# Substitution by substitution: a nanobody against a PRD domain-containing protein

The target is a PRD domain-containing protein from Atopobiaceae, and the sequence used here may represent just one of its domains.

Target sequence: MERDELDERIEVLRSCGFVDDAQARELEGMAEALVRECGVSRESEVLATLVTHVAAALRRVREGEPITPLAPETLQDVRESPVYEEALRIQRELLDIISTELPDAEKDFVLVHVGGLLLSQANE

The binder is a 115-residue nanobody, starting from this sequence: QVQLQESGGGLVQAGGSLRLSCAASGSISPSYAMTWYRQAPGKQREWVATMFTGEFIDYASSVEGRFTLSRDNAKNTVYLQMNSLKPEDTAVYYCNLSLAGAEYWGQGTQVTVSS

Co-folded model of the target and the binder:
Amino acid sequence: MERDELDERIEVLRSCGFVDDAQARELEGMAEALVRECGVSRESEVLATLVTHVAAALRRVREGEPITPLAPETLQDVRESPVYEEALRIQRELLDIISTELPDAEKDFVLVHVGGLLLSQANE
Amino acid sequence: QVQLQESGGGLVQAGGSLRLSCAASGSISPSYAMTWYRQAPGKQREWVATMFTGEFIDYASSVEGRFTLSRDNAKNTVYLQMNSLKPEDTAVYYCNLSLAGAEYWGQGTQVTVSS
Repeated sequence: MERDELDERIEVLRSCGFVDDAQARELEGMAEALVRECGVSRESEVLATLVTHVAAALRRVREGEPITPLAPETLQDVRESPVYEEALRIQRELLDIISTELPDAEKDFVLVHVGGLLLSQANE
Repeated sequence: QVQLQESGGGLVQAGGSLRLSCAASGSISPSYAMTWYRQAPGKQREWVATMFTGEFIDYASSVEGRFTLSRDNAKNTVYLQMNSLKPEDTAVYYCNLSLAGAEYWGQGTQVTVSS
């Protein structure tokens, strides 16, 4: 049992052309940081979803395809979350790992996913 | 190994709807991506939408809000519901299944949107 499910997800993201080899390694580093910072399990579907979303954002930037920004109501819900300040701190750490500069709309989606991951850990 | 069968293409007037199906037969690993691409005559193949394990879905900006992916796990089938169709959506639509280490393609289904 050597193949990690998260490693397989990242390999699928590479084989389907969402990320290249260097970006796949950045996603691995991002996942490791989340495990370390949040104590999330590598088997977490919320972690896998966050990794997948960042890969999709990287593809969109490469192809010049802007994402539709989050609705203002959704962003307000995030600001009111009990995990908001920690989610912001972690979001900045993750963005430093990714060499590609993401547009603000994509950064907001990363923030939402980090918030969701932190809330999933609140039930531990 | 895995075989993919697209269906649901056809001729439709602008503003109309179609639903494409991609049925997979064979054994699929737990981690996968199911993708729709399209290719119009004389153009490069264009990514349309991808569904990953765990139902993460992403759409090309040109179709977002008009197209919807869904999955029937009992039938190993992914559907692409296409609403508010435009002449620019005219293309052969291809289904692709990406696994770690393997890739499979369907034969394609023609979608024609008349103005």

The site is mostly helical. One stretch of the target presents charged E8, R9 and E11 alongside V12, L13, S15 and C16, with F18 in the following loop. Another presents T52, H53, A56, R59 and R60, followed by the loop residue E65. Initially, the binder's CDR1 and CDR3 loops meet the first stretch, while CDR2 spans both, helped by framework residues W47 and S61.

Every structure and binding outcome here comes from computation rather than experiment. Each variant is built from, and compared with, the best design so far, called the reference. Substitutions always refer to the binder.

## S98→W/A100→R

In CDR3, S98 rests against target C16 and A100 against target E11. With both enlarged, predicted affinity decreases, and the starting design remains the reference. The variant has no reliable modelled placement. Arginine could in principle pair with E11, but the added bulk may prevent the loop from seating.

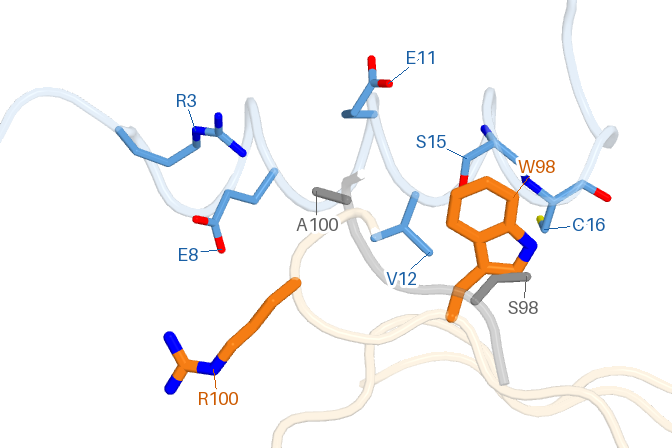
S98→W/A100→R laid onto the reference pose near target E11 and C16, with old side chains in gray, new ones in orange and target residues in blue. In every panel, a dashed line is a polar contact in that particular model; some don't hold up in repeat predictions, and the text doesn't count them.

## T50→N

T50 in CDR2 lies against target F18. Asparagine here brings a large predicted loss and leaves the binding geometry uncertain. Although similar in size, it lacks threonine's methyl group, which probably suits the aromatic ring better than a polar amide does.

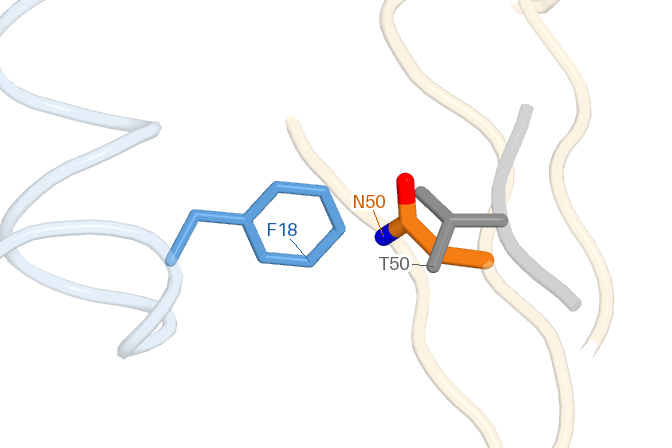
T50→N beside target F18.

## L99→Y

L99 in CDR3 hydrogen-bonds to target S15 through its backbone. The tyrosine variant is a poorer predicted binder, with no dependable pose. Tyrosine offers the same backbone atoms, but its ring may shift the loop that positions them.

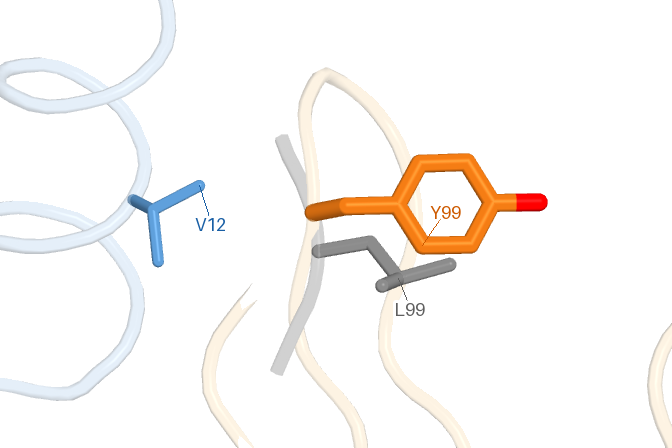
L99→Y beside target V12.

## D58→K/S98→Y

D58 in CDR2 forms a salt bridge with target R60, while S98 contacts target C16. Predicted affinity decreases sharply, and the complex cannot be modelled with confidence. Lysine would put a positive charge opposite R60, and tyrosine may crowd C16. Either could account for the loss.

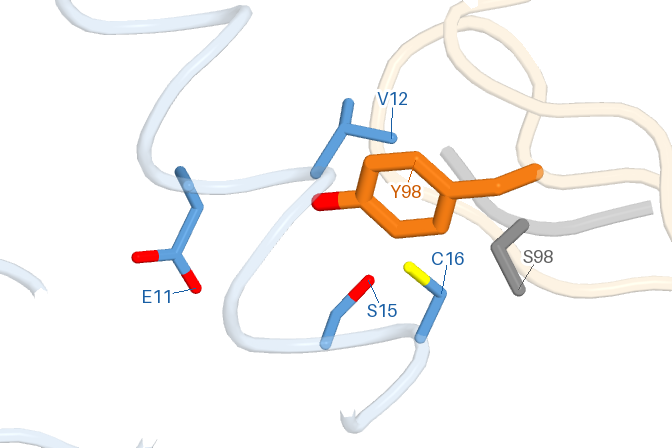
S98→Y laid onto the reference pose near target E11, V12, S15 and C16.

## Y32→L

Y32 in CDR1 only grazes target V12. Replacing it with leucine gives a much poorer predicted binder whose placement is unresolved. So light a contact does not explain the result; perhaps tyrosine helps shape the binder's own loops.

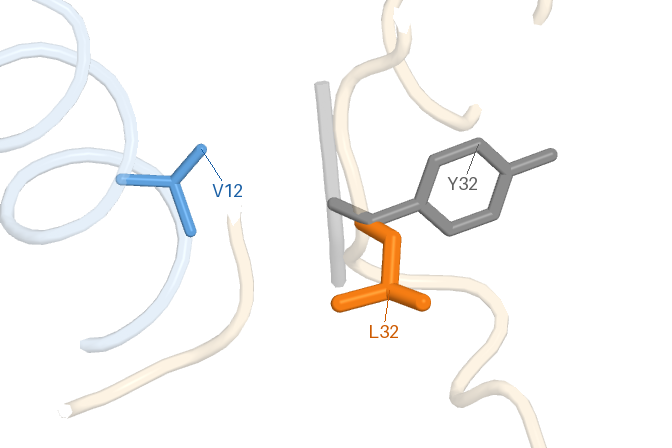
Y32→L overlaid on the reference pose beside target V12.

## Y32→F/F52→H

Y32, at the edge of target V12, loses its hydroxyl. Histidine replaces CDR2's F52, which nestles among target V12, L13, C16, F18 and T52. The predicted loss is large, and no clear pose emerges. Polar histidine plausibly suits this largely nonpolar patch poorly, though the missing hydroxyl may also matter.

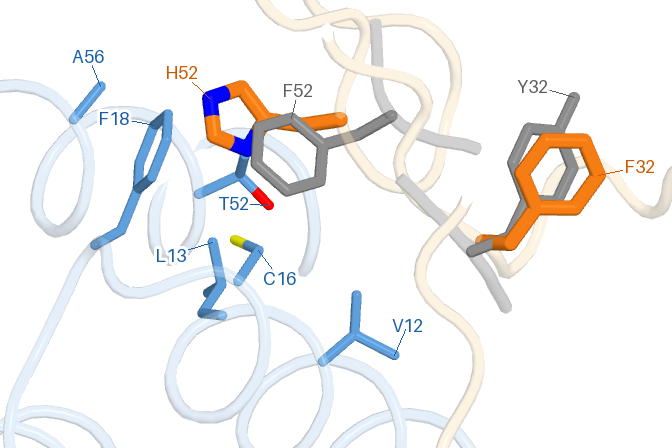
Y32→F/F52→H overlaid on the reference pose among target V12, L13, C16, F18 and T52.

## F52→E/F56→I

Both CDR2 phenylalanines change: F52 in the patch around target L13, and F56 against target T52, H53 and A56. Predicted affinity decreases greatly, with no trustworthy arrangement of the partners. Burying glutamate's charge is a likely cost, but its effect cannot be separated from removing the F56 ring.

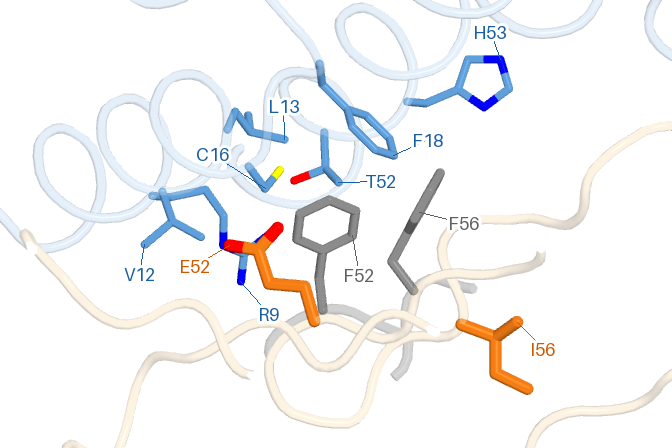
F52→E/F56→I laid onto the reference pose near target L13, F18, T52 and H53.

## S98→F/A100→F

Phenylalanines replace S98, next to target C16, and A100, next to target E11. This is a far poorer predicted binder, without a settled pose. As with S98→W/A100→R, the likely lesson is that CDR3 lies too close to the helix for bulky groups at both positions.

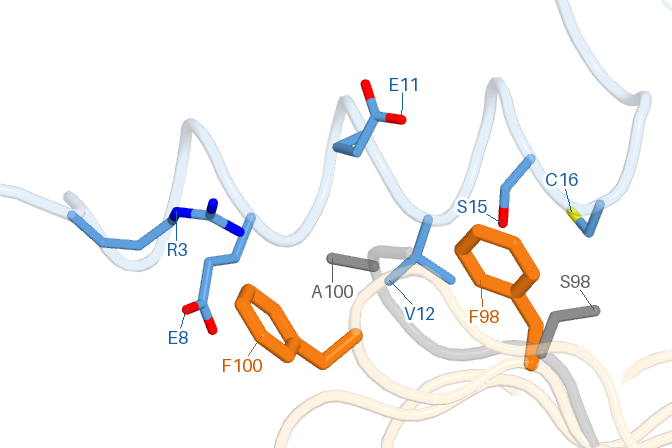
S98→F/A100→F overlaid on the reference pose near target E11, V12, S15 and C16.

## F52→I/S98→Q

Isoleucine replaces F52 in the patch around target L13, and glutamine replaces S98 beside target C16. Predicted affinity increases, and this variant becomes the reference.

I52 contacts target R9, L13 and T52, while Q98 lies against target S15 and C16. Isoleucine keeps the position hydrophobic with a smaller, branched shape that may fit better. This pair alone cannot show which substitution helps.

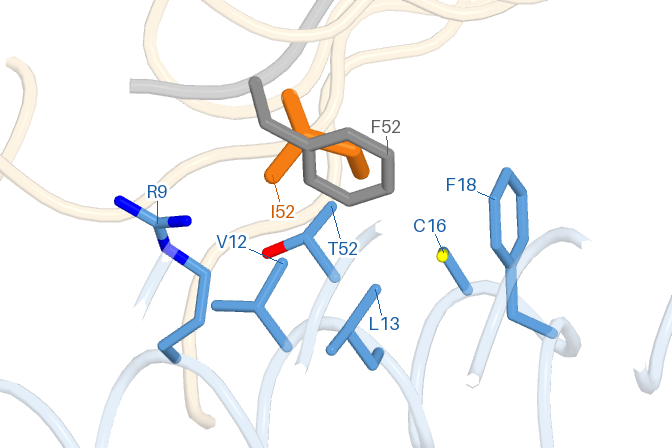
F52→I among target R9, V12, L13, C16, F18 and T52.

## A33→V/I52→V

A33 in CDR1 touches target C16, and I52 meets target R9, L13 and T52. Valine at both positions produces a large predicted loss, so neither is kept. The new contacts are uncertain. V33 may be too big for its space, or V52 too short to fill its own.

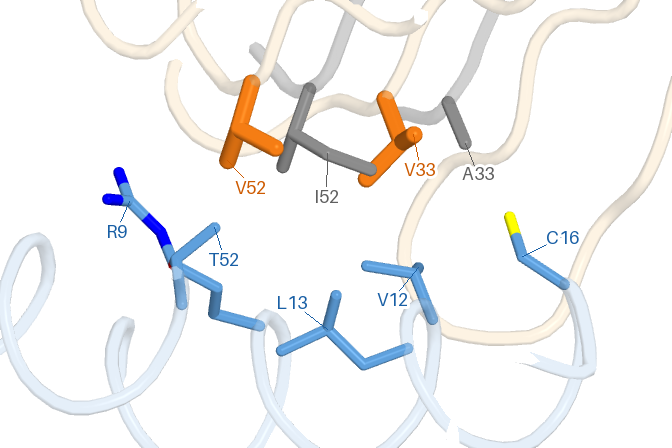
A33→V/I52→V near target R9, L13, C16 and T52.

## Q98→S

Q98, against target S15 and C16, returns to serine. The result is a predicted gain and a new reference. S98 touches the same residues, and binder L99 regains its backbone hydrogen bond to target S15, suggesting that serine lets the loop settle.

This design differs from the start only by F52→I. That substitution therefore earns the credit for the earlier gain, which came despite the glutamine.

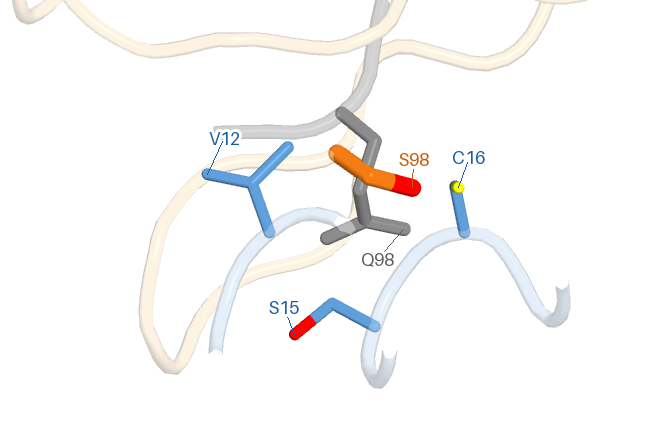
Q98→S beside target V12, S15 and C16.

## S31→V/L99→F

S31 in CDR1 lightly brushes target E8, R9 and V12, and L99 makes its backbone bond to target S15. With valine and phenylalanine, predicted affinity decreases steeply.

V31 packs against target E5, E8 and R9, but F99 loses the bond and merely skims target V12. Binder I52 also loses contact with target R9, binder A100 with target E11, and binder S61 its hydrogen bond to target E65. Such scattered losses suggest that the whole binder shifts.

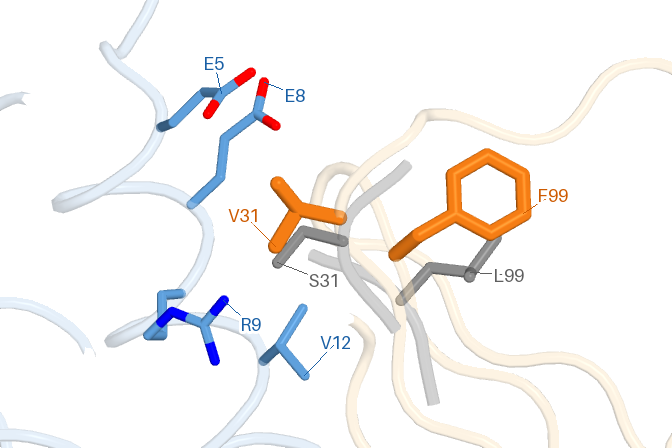
S31→V/L99→F near target E5, E8, R9 and V12.

## M34→V

M34 in CDR1 makes no consistent contact with the target. Valine gives a poorer predicted binder. V34 is likewise out of contact, and binder I52 gains a contact with target F18, neither of which explains the loss. This position usually faces a nanobody's core, so internal packing may be disturbed.

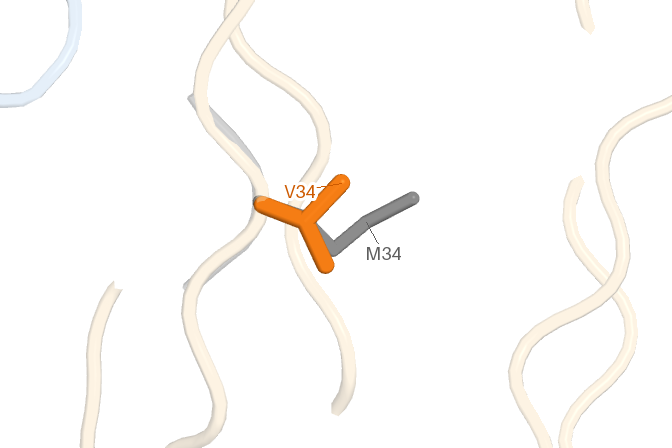
M34→V, with no target residue near enough to be drawn.

## I52→L/T53→R

I52 sits against target R9, L13 and T52, and its neighbour T53 just reaches target R9. A large predicted loss follows, with no reliable pose. The new arginine may be repelled by R9, and leucine's different branching may not reproduce isoleucine's fit.

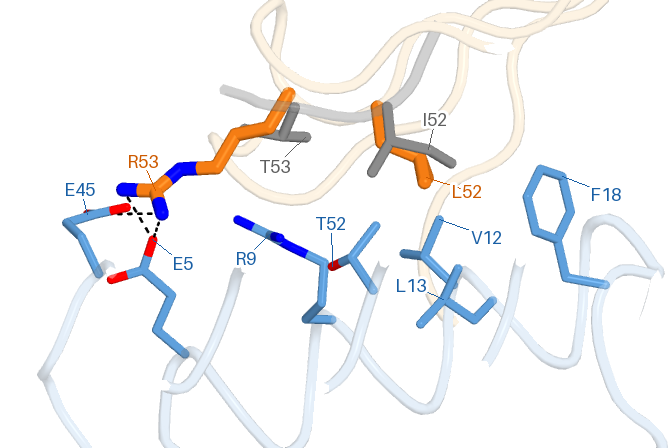
I52→L/T53→R near target R9, L13, F18 and T52.

## I57→S/E103→Q

I57 in CDR2 has no lasting target contact, while E103 in CDR3 has a marginal one with target S15. The variant is a better predicted binder, and both substitutions pass into the reference.

Q103 hydrogen-bonds to the backbone of target S15, while S57 stays out of contact. Unlike glutamate, glutamine can donate a hydrogen bond to a backbone carbonyl. That is a plausible reason for the gain, although an indirect effect of S57 remains possible.

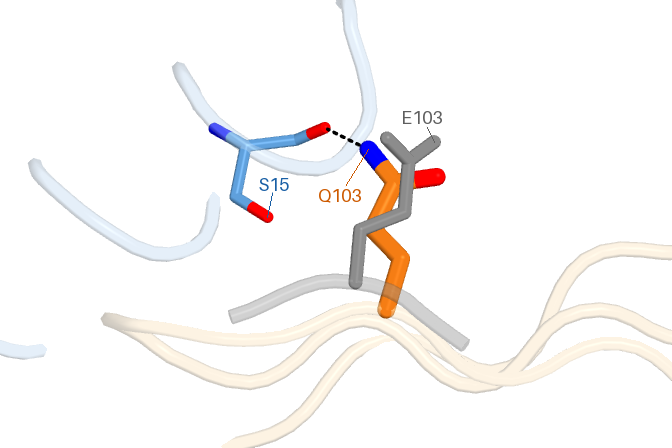
E103→Q beside target S15.

## D58→T/A102→N

D58 pairs with target R60, and A102 in CDR3 grazes target S15. Predicted affinity decreases greatly, and the binder's position becomes uncertain. Neutral threonine cannot preserve the salt bridge, which is a likely cause, though N102 might also disturb CDR3.

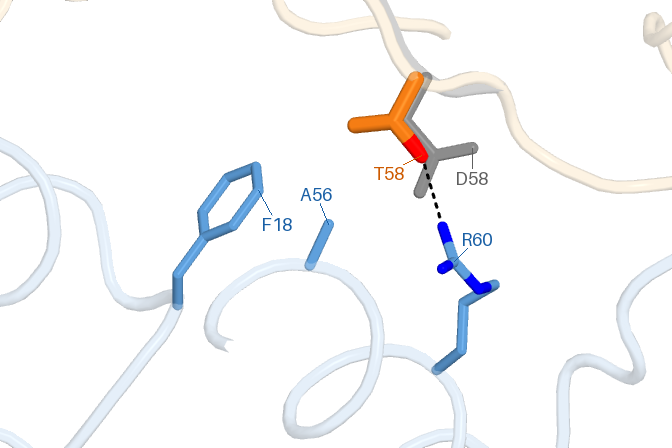
D58→T near target F18, A56 and R60.

## S31→D/G101→R

S31 now rests against target E8, while G101 in CDR3 has no stable target contact. Adding a charge at each yields a predicted gain, and the variant becomes the reference.

D31 forms a salt bridge with target R9 and packs against R9 and V12. R101 forms a salt bridge with target E8, though it also approaches the like charge of target R3. Binder I52 trades its contacts with target L13 and T52 for F18. The new charge pairs probably outweigh any costs, but neither substitution is tested alone.

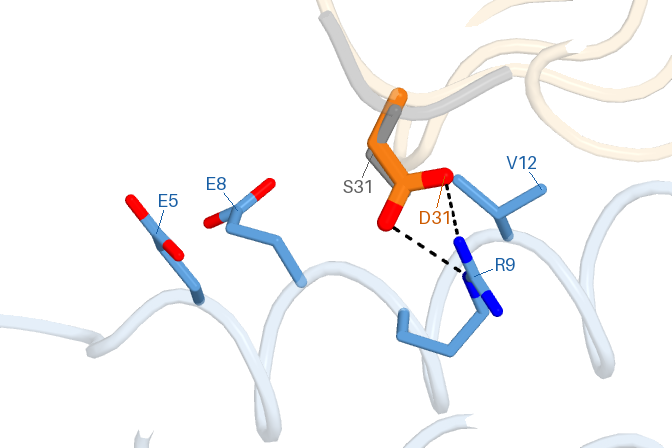
S31→D near target E5, E8, R9 and V12.

## F56→T/D58→A

F56 lies against target F18, T52 and A56, and D58 pairs with target R60. Shrinking both makes a much poorer predicted binder. T56 retains only target T52, and A58 touches target F18 with no salt bridge. Lost aromatic packing and lost charge pairing may both contribute.

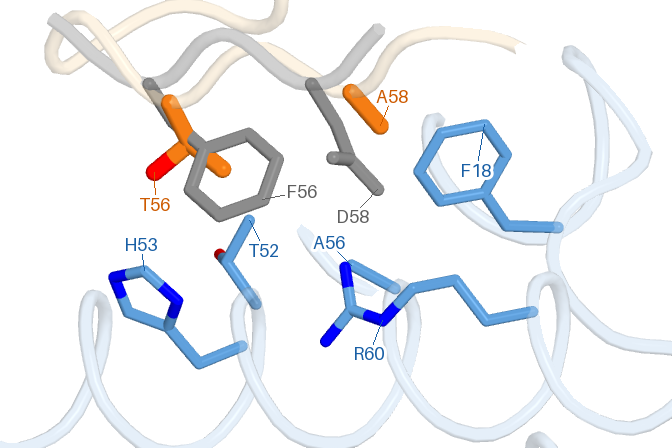
F56→T/D58→A near target F18, T52, A56 and R60.

## Y32→K/S98→G

Y32 makes glancing contact with target V12, and S98 sits against target S15 and C16. The predicted loss is large, and the variant has no well-defined pose. Lysine may fail to support CDR1 as tyrosine does, while glycine removes a side chain and could loosen CDR3.

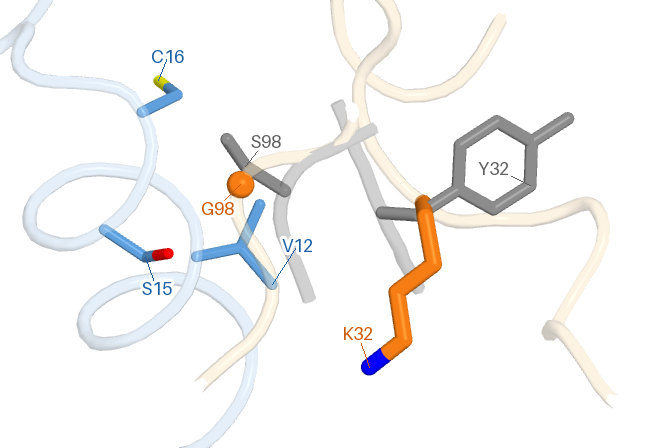
Y32→K/S98→G laid onto the reference pose near target V12, S15 and C16.

## The design carrying S31→D/F52→I/I57→S/G101→R/E103→Q

The best design overall carries these five substitutions. It is a far better predicted binder than the start, and its interface is modelled with confidence.

Final sequence: QVQLQESGGGLVQAGGSLRLSCAASGSISPDYAMTWYRQAPGKQREWVATMITGEFSDYASSVEGRFTLSRDNAKNTVYLQMNSLKPEDTAVYYCNLSLARAQYWGQGTQVTVSS

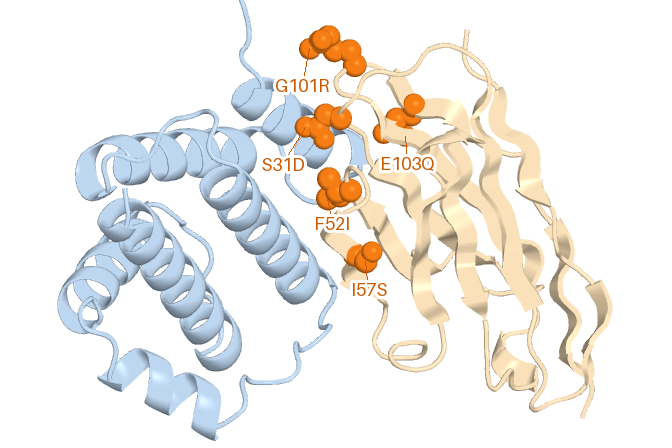
The whole final complex, with the target in pale blue, the binder in pale orange and side chains that differ from the start as orange spheres.

## What this target wants from a binder

At the centre of the site, the predictions favor closely fitted nonpolar surfaces: binder T50, I52 and F56 around target F18, with small A33 against target C16. Isoleucine over phenylalanine at binder position 52 is the best-isolated improvement on the start.

Around that centre, they favor complementary charges, pairing binder D58 with target R60, D31 with target R9, and R101 with target E8. In CDR3 they favor compact S98 and A100 against the helix, with hydrogen bonds to target S15 from the L99 backbone and Q103. The framework adds W47 against target R59 and S61 bonded to target E65.

The predictions disfavor asparagine at binder position 50, aromatic rings at 99, and the replacements tried for Y32 and M34, even though those residues make little or no target contact. Bulky groups at 98 and 100, polar residues at 52, smaller residues at 56 and loss of the acid at 58 also look best avoided, although that evidence comes from paired substitutions.